# Side-chain swaps in a nanobody against a bacterial DUF4367 domain-containing protein

Target, a bacterial DUF4367 domain-containing protein: MNIRCLKGFILCFLTILCGSAQAAPLDPCALLTKQEAETLTGEGITAPELKDSHNPLGQRMCLYTTGTTSRLIQVSVIRTADMTPKVLKHGQSAAKVYQGTKEMLVPMEKVSGIGDDACWGTPGLHILKGETYVLISVGNTNKRENLDLARRIADKVLSRL

Starting nanobody, numbered sequentially along the chain: QVQLVESGGGLVQAGGSLRLSCTASGRTDSIIRMAWFRQAPGKEREFLATVILDENKTYYMDSVKGRFTISRDKGKNTVYLQMDSLKPEDTAVYYCTALGMNYGIAPYWGQGTQVTVSS

Predicted starting complex, target first:
């Protein structure tokens, strides 16, 4: 039988492998749109800024700056799948990063009903959902309205995980 | 990204004092809080004190409140732990930690400095 059937089968295997290798890192700017940030803050937002320092934990963040008050909103993510192979080989995970950070959050307030676990403490709202750790920072954690805003942002962000 | 180096540990008599220092280097401009932990042999690591840099607010574990004081030098990226009225139970390795926003949401840890309090 001719080579065309073998090429199709081999291409199918390569397509599966390439599809797995083509998974993009999590983009935190895709988790909260400019328009959603504008609705939630009641202010204009400059273009959201993706920041990626290429650290071994695969952390990326999106910055939103309000035009009137110059408030800085950050959505930071760490996903286990985005960690470098060296870090994964040593047994790191988003859950372990979350737990390690939670240990130093004093004072800390446990937050129910968000993700698998969540807590409030400087610099913001810390959320674990599956193998993704999300930090939402909107301002001083001593102000209750900032927790309320962070919760609303979390609703949008987590719906897209 | 951020490196933390502790110093000031050593041997001290009960009732004495030590001052630990922790100097941060690297991308320190986004550090939001720094803290001290300690770990005695065979025990879990315990939180001692923290400073939230933007608010310049400090918090202490009840067991060290009144004896330990965390402070910072704004010009030097340095945090201190003044330890007074030391007890043999304070014998441990003391660790500095830092948390930043822009470079990682995982804490950075120093290598530790040994404090030994003899009776």
């Amino acid at each position: 039988m001719n080579i065309r059937c073998l090429k199709g089968f081999i291409l199918c295997f390569l397509t599966i492998l390439c599809g797995s290798a083509q998974a993009a890192p999590l983009d935190p700017c895709a988790l909260l749109t400019k328009q959603e940030a504008e609705t939630l803050t009641g202010e204009g937002i400059t273009a959201p800024e993706l920041k990626d320092s290429h650290n071994p934990l695969g952390q990326r963040m999106c910055l939103y700056t309000t035009g009137t008050t110059s408030r800085l909103i950050q959505v930071s993510v760490i996903r286990t799948a985005d960690m470098t192979p060296k870090v994964l080989k040593h047994g790191q995970s988003a859950a372990k990063v979350y737990q390690g950070t939670k240990e130093m959050l004093v004072p800390m307030e446990k937050v129910s009903g968000i993700g698998d676990d969540a807590c409030w403490g400087t610099p913001g709202l810390h959320i674990l959902k599956g193998e993704t750790y999300v930090l939402i920072s909107v301002g001083n954690t001593n102000k209750r309205e900032n927790l309320d805003l962070a919760r609303r942002i979390a609703d949008k962000v987590l719906s897209r995980l | 990204q951020v490196q933390l180096v502790e110093s000031g540990g050593g041997l001290v008599q009960a009732g004495g004092s030590l001052r630990l220092s922790c100097t941060a280097s690297g991308r320190t401009d986004s550090i939001i809080r720094m803290a001290w932990f300690r770990q005695a042999p065979g025990k879990e690591r315990e939180f001692l004190a923290t400073v939230i840099l933007d608010e310049n607010k400090t918090y202490y574990m009840d067991s060290v409140k009144g004896r330990f004081t965390i402070s910072r030098d704004k010009g030097k990226n340095t945090v201190y732990l003044q330890m007074d009225s030391l007890k043999p139970e304070d014998t441990a390795v003391y660790y500095c930690t830092a948390l930043g926003m822009n470079y990682g949401i995982a804490p950075y840890w120093g290598q530790g400095t040994q404090v030994t309090v003899s009776s």

All structures and binding effects here are computed, and none has been checked by experiment.

## Step 1: K57H/Y103N

Predicted binding is much weaker with this pair, so the starting nanobody remains the baseline. Originally, K57 in CDR2 only grazes target N142, while Y103 in CDR3 hydrogen-bonds through its backbone to target N55. The variant has no reliable binding pose, and the two swaps cannot be judged separately.

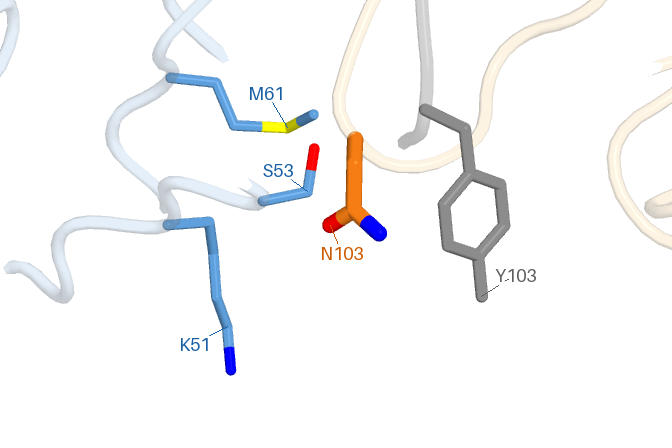
Y103N near target K51, S53 and M61, with the old side chain gray, the new one orange and target residues blue. These views use one predicted model apiece and draw its polar contacts as dashes; a bond that most other predictions lack is treated as absent in the text.

## Step 2: K57R/I105P

This pair gives stronger predicted binding and becomes the baseline. Arginine's long, branched tip lets R57 hydrogen-bond to target T122 and N142. In CDR3, P105 keeps isoleucine's contacts with hydrophobic target residues I78, Y133 and L135 and its backbone bond to Q59, but loses the one to T101.

Binder Y103 also gains contact with target K51 and D52. Proline may help by stiffening the loop, though either swap could account for the gain.

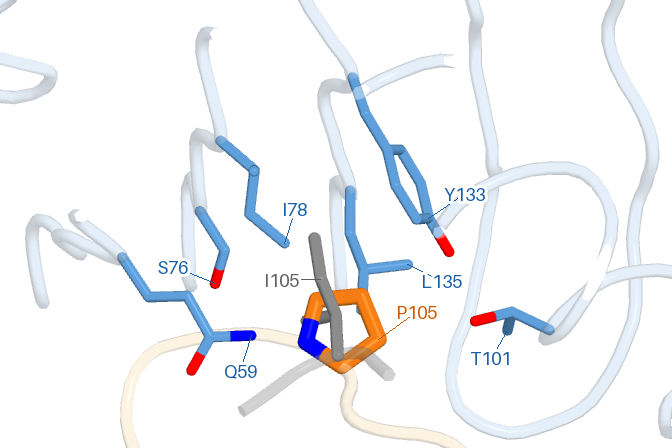
I105P among target Q59, I78, T101, Y133 and L135.

## Step 3: Y103F/Y108F

Removing both CDR3 hydroxyls makes predicted binding much weaker. Y103 lies against target K51, D52, S53 and M61, whereas F103 only brushes N55 and Q59. Position 108 loses its faint contact with target M104, and binder P105 loses its bond to target Q59. Tyrosine's hydroxyl may suit the largely polar patch around position 103, but both swaps are suspects.

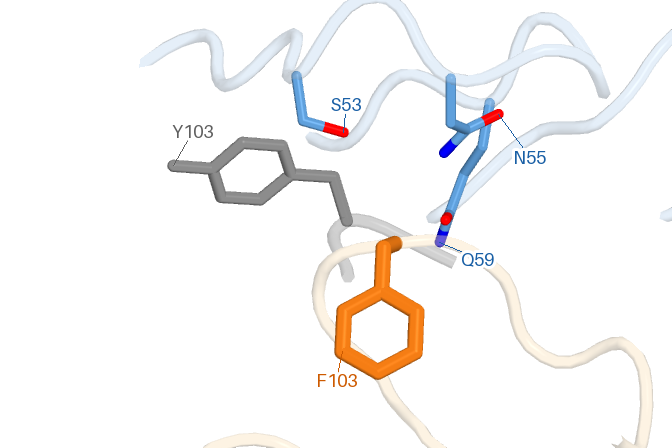
Y103F near target S53, N55 and Q59, with the old binder laid onto the new pose.

## Step 4: G104E

Predicted binding becomes much weaker, and the baseline stays. G104 in CDR3 sits lightly against target Q59 and S76, while the glutamate variant cannot be placed with confidence. There may be little room for a charged side chain, or the loop may need glycine's backbone freedom.

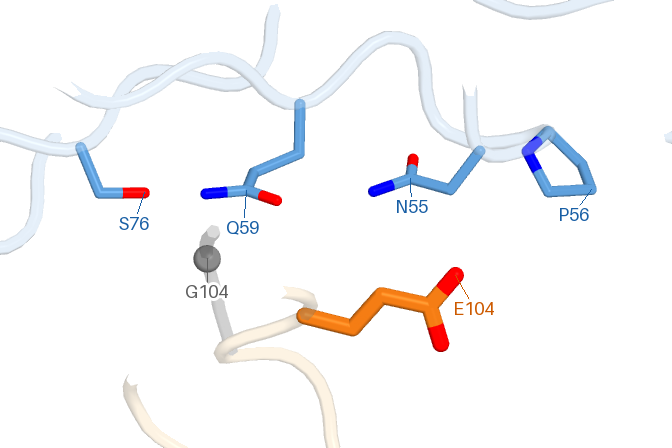
G104E beside target N55, P56, Q59 and S76.

## Step 5: N102H/Y103W

These larger CDR3 residues yield much weaker predicted binding. Like the asparagine before it, H102 makes only glancing contacts. W103 hydrogen-bonds to target S53 and, through its backbone, N55, but gives up tyrosine's contacts with K51, D52 and M61.

Binder P105 also loses its bond to target Q59, and framework F37 and W109 lose contact with target E103. The new bonds apparently do not repay these wider losses.

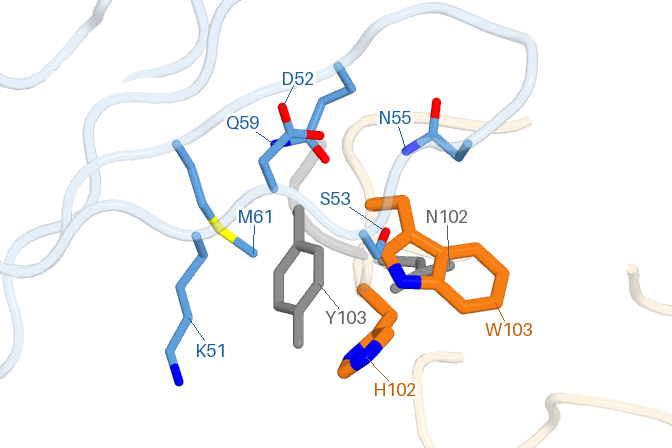
N102H/Y103W near target K51, D52, S53, N55, Q59 and M61.

## Step 6: L99Y

With this swap alone, predicted binding is much weaker. L99 in CDR3 rests on T101 in a target helix, and the tyrosine variant has no dependable pose. A rigid ring with a polar tip is probably too bulky for the space leucine fills.

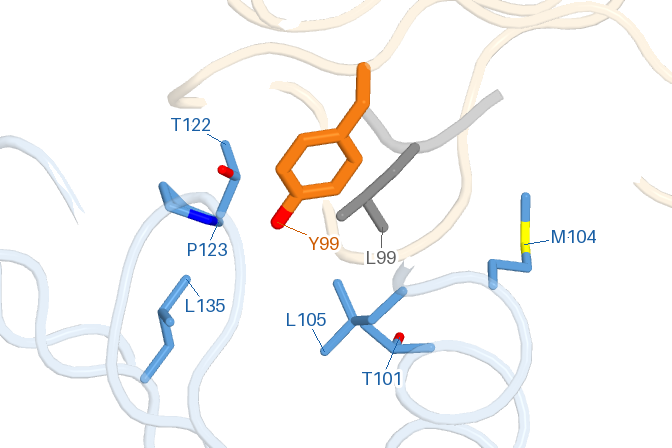
L99Y near target T101, M104, L105 and P123.

## Step 7: L99I/Y103N

Predicted binding again comes out much weaker. The baseline has L99 against target T101 and Y103 against target K51, D52, S53 and M61, but the variant's placement is uncertain. Isoleucine branches closer to the backbone, and asparagine lacks tyrosine's broad face, so either could spoil the fit. Both designs containing Y103N fare badly, but neither isolates it.

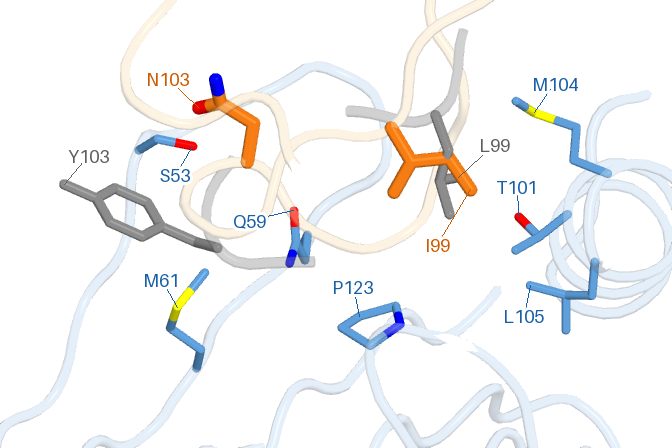
L99I/Y103N near target S53, M61, T101 and M104.

## Step 8: R57F

Phenylalanine here leaves predicted binding much weaker. R57 hydrogen-bonds to target T122 and N142, which a nonpolar ring cannot do, and no trustworthy pose emerges for the variant. This part of CDR2 seems to need a polar group with reach.

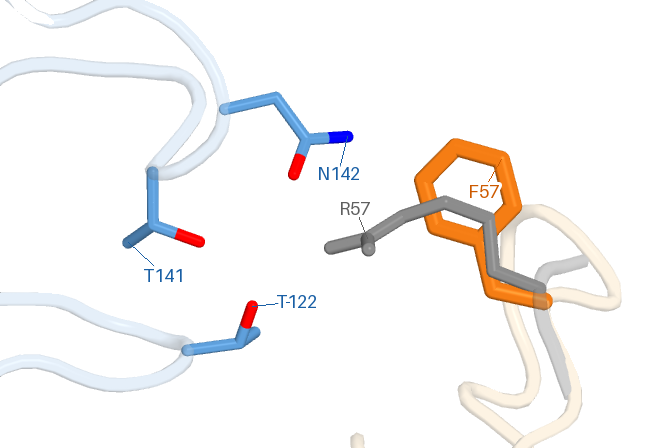
R57F near target T122, T141 and N142, with the variant laid onto the earlier design's pose.

## Step 9: A106R

The result is much weaker predicted binding, so the baseline is still the step 2 design. A106 in CDR3 skims target Q59, and arginine only skims N55 and Q59. It adds bulk and charge without a firm partner, but these contacts do not explain so large a drop.

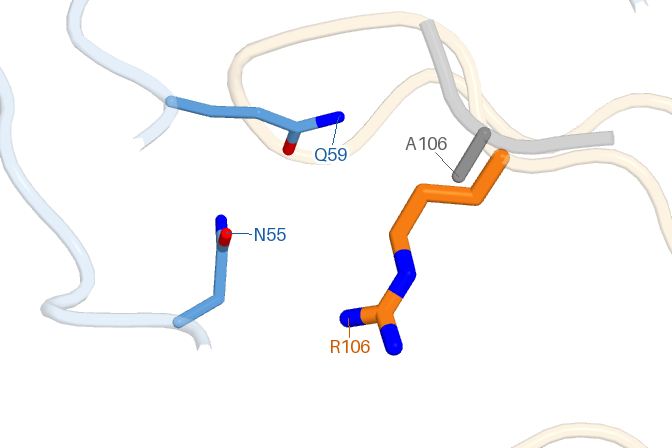
A106R beside target N55 and Q59.

## Step 10: R57K/P107Q

Together these swaps make predicted binding much weaker. In the baseline, R57 bonds to target T122 and N142, and P107 in CDR3 nestles against the target helix at G100 and M104. The variant offers no credible pose. Lysine has fewer ways to hydrogen-bond and glutamine lacks proline's compact rigidity, so either could contribute.

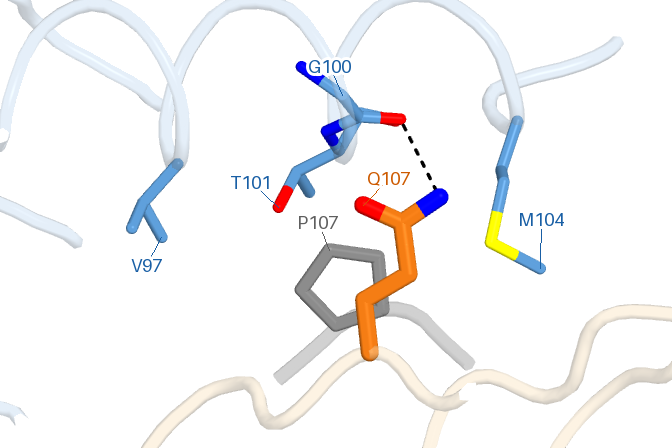
P107Q near target V97, G100, T101 and M104.

## Step 11: T50I/P105M

Predicted binding is weaker, and neither swap is kept. In CDR2, I50 presses against target M104 and V106, where threonine only grazed V106. M105 retains proline's hydrophobic partners and also reaches target S76, V77 and V134, while its backbone bond moves from Q59 to T101.

Meanwhile, binder M101 loses target L135, and binder Y103 loses target K51 and D52. Extra contact at the swapped positions may come at the expense of the rest of CDR3.

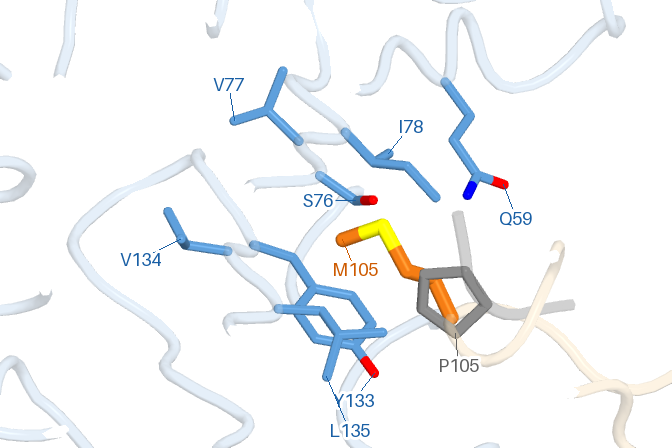
P105M among target Q59, S76, V77, I78, Y133, V134 and L135.

## Step 12: T97G/P107G

Two glycines in CDR3 give weaker predicted binding. T97 rests on target M104 and P107 on G100 and M104, but their replacements keep only faint contact. Binder I32 also loses target P123, and binder F37 loses target E103. Removing the side chains likely costs both surface fit and loop rigidity.

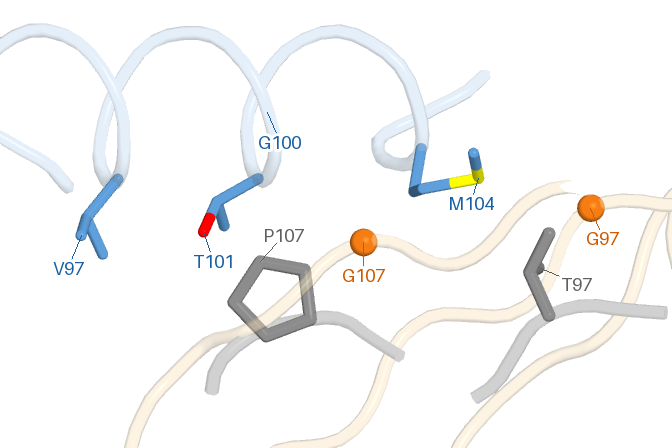
T97G/P107G beside target V97, G100, T101 and M104.

## Step 13: N102D/A106R

Predicted binding is stronger, and this becomes the baseline. Where N102 only brushed the target, D102 hydrogen-bonds to target S53 and N55, with a backbone bond to N55 as well. A carboxylate is a good acceptor for such polar partners. R106 now lies against target L57.

A106R alone was much weaker in the step 9 prediction, so N102D makes the difference between those variants. Whether aspartate would help without the arginine is untested.

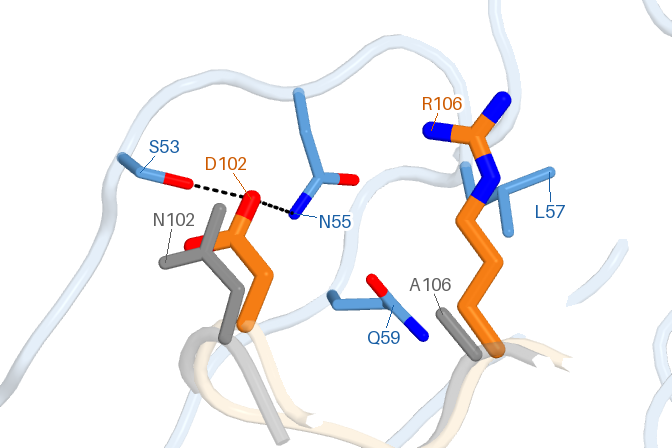
N102D/A106R near target S53, N55, L57 and Q59.

## Step 14: R33I/P105I

This combination has much weaker predicted binding and is dropped. In CDR1, R33 contacts target L105 and hydrogen-bonds to the backbone of V106, whereas I33 leans on T122. I105 keeps the backbone bond to target Q59 and the contacts with Y133 and L135, but trades I78 for T101 and P123. Binder D102 loses its bonds to target S53 and N55, suggesting a shift in CDR3.

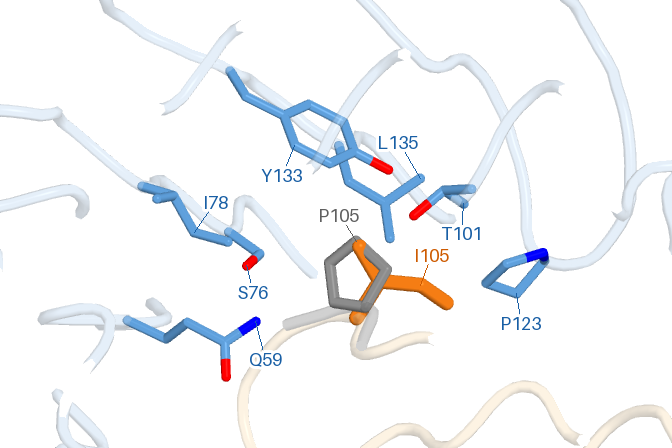
P105I among target Q59, I78, T101, P123, Y133 and L135.

## Step 15: R33W/E55N

Here too, predicted binding is much weaker. Tryptophan replaces the arginine that bonds to the target's V106 backbone, while E55 in CDR2 has only marginal contact with target N140 and N142 to lose. The variant cannot be positioned reliably. Crowding by the large ring is plausible, but E55N could also matter.

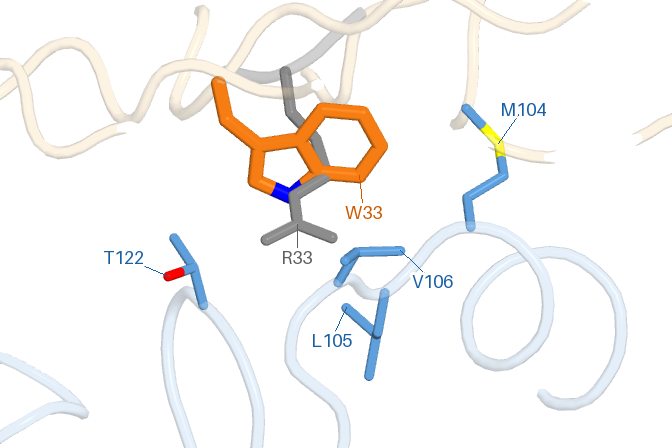
R33W near target M104, L105, V106 and T122.

## Step 16: R33I

On its own, R33I makes predicted binding stronger and is kept. Isoleucine gives up arginine's contact with target L105 and bond to V106, and settles against T122. A compact nonpolar side chain may fit here more easily than a long, charged one.

Binder D102 retains its bonds to target S53 and N55. Since this design differs from step 14 only at position 105, that earlier loss traces to replacing proline with isoleucine.

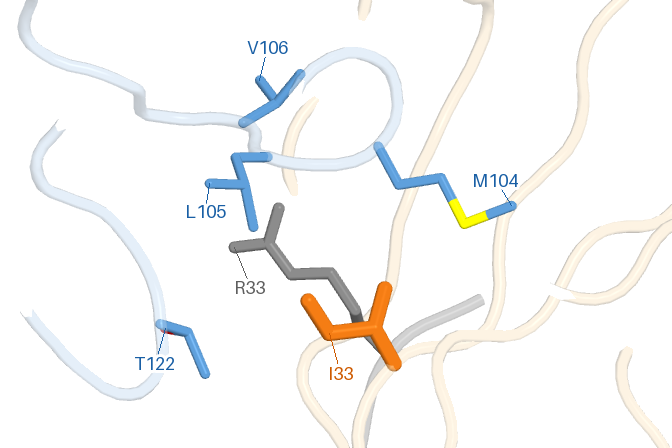
R33I near target M104, L105, V106 and T122.

## The resulting design

The best design overall carries R33I/K57R/N102D/I105P/A106R. Its modeled interface is confident, and its predicted binding is much stronger than the starting nanobody's.

Final sequence: QVQLVESGGGLVQAGGSLRLSCTASGRTDSIIIMAWFRQAPGKEREFLATVILDENRTYYMDSVKGRFTISRDKGKNTVYLQMDSLKPEDTAVYYCTALGMDYGPRPYWGQGTQVTVSS

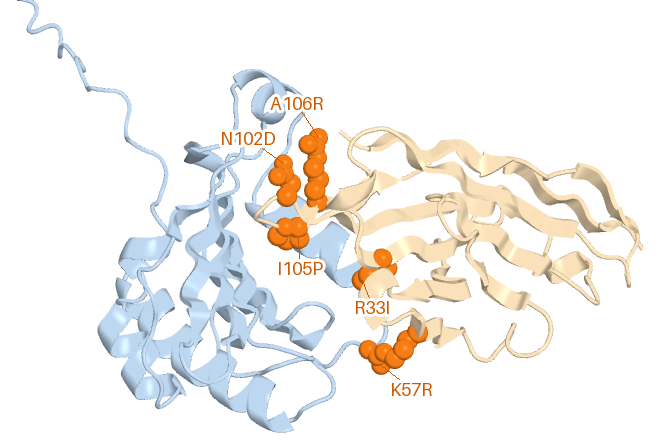
The final complex, with the target pale blue, the binder pale orange and side chains that differ from the start as orange spheres.

## What this target wants from a binder

The predictions favor a CDR3 that serves both a polar loop and a hydrophobic patch. Binder D102 accepts hydrogen bonds from target S53 and N55, Y103 covers K51, D52, S53 and M61, and R106 meets L57. Keep glycine at binder position 104 and proline at 105, where the backbone bonds to target Q59 and the proline ring rests on I78, Y133 and L135.

Along the target helix spanning G100 to M104, the models favor binder T97, L99 and P107. Framework F37 and W109 also touch this helix, and framework R45 forms a salt bridge with target E103. Elsewhere, they favor a compact hydrophobic residue at binder position 33 against target T122, and arginine at 57 to bond with target N142.

The predictions argue against a ring at binder position 57 or 99, glutamate at 104, and R106 without D102. Replacing Y103 or P107 also looks risky, though those swaps always come with another. Judge each swap by the whole interface, because added local contacts can accompany weaker predicted binding.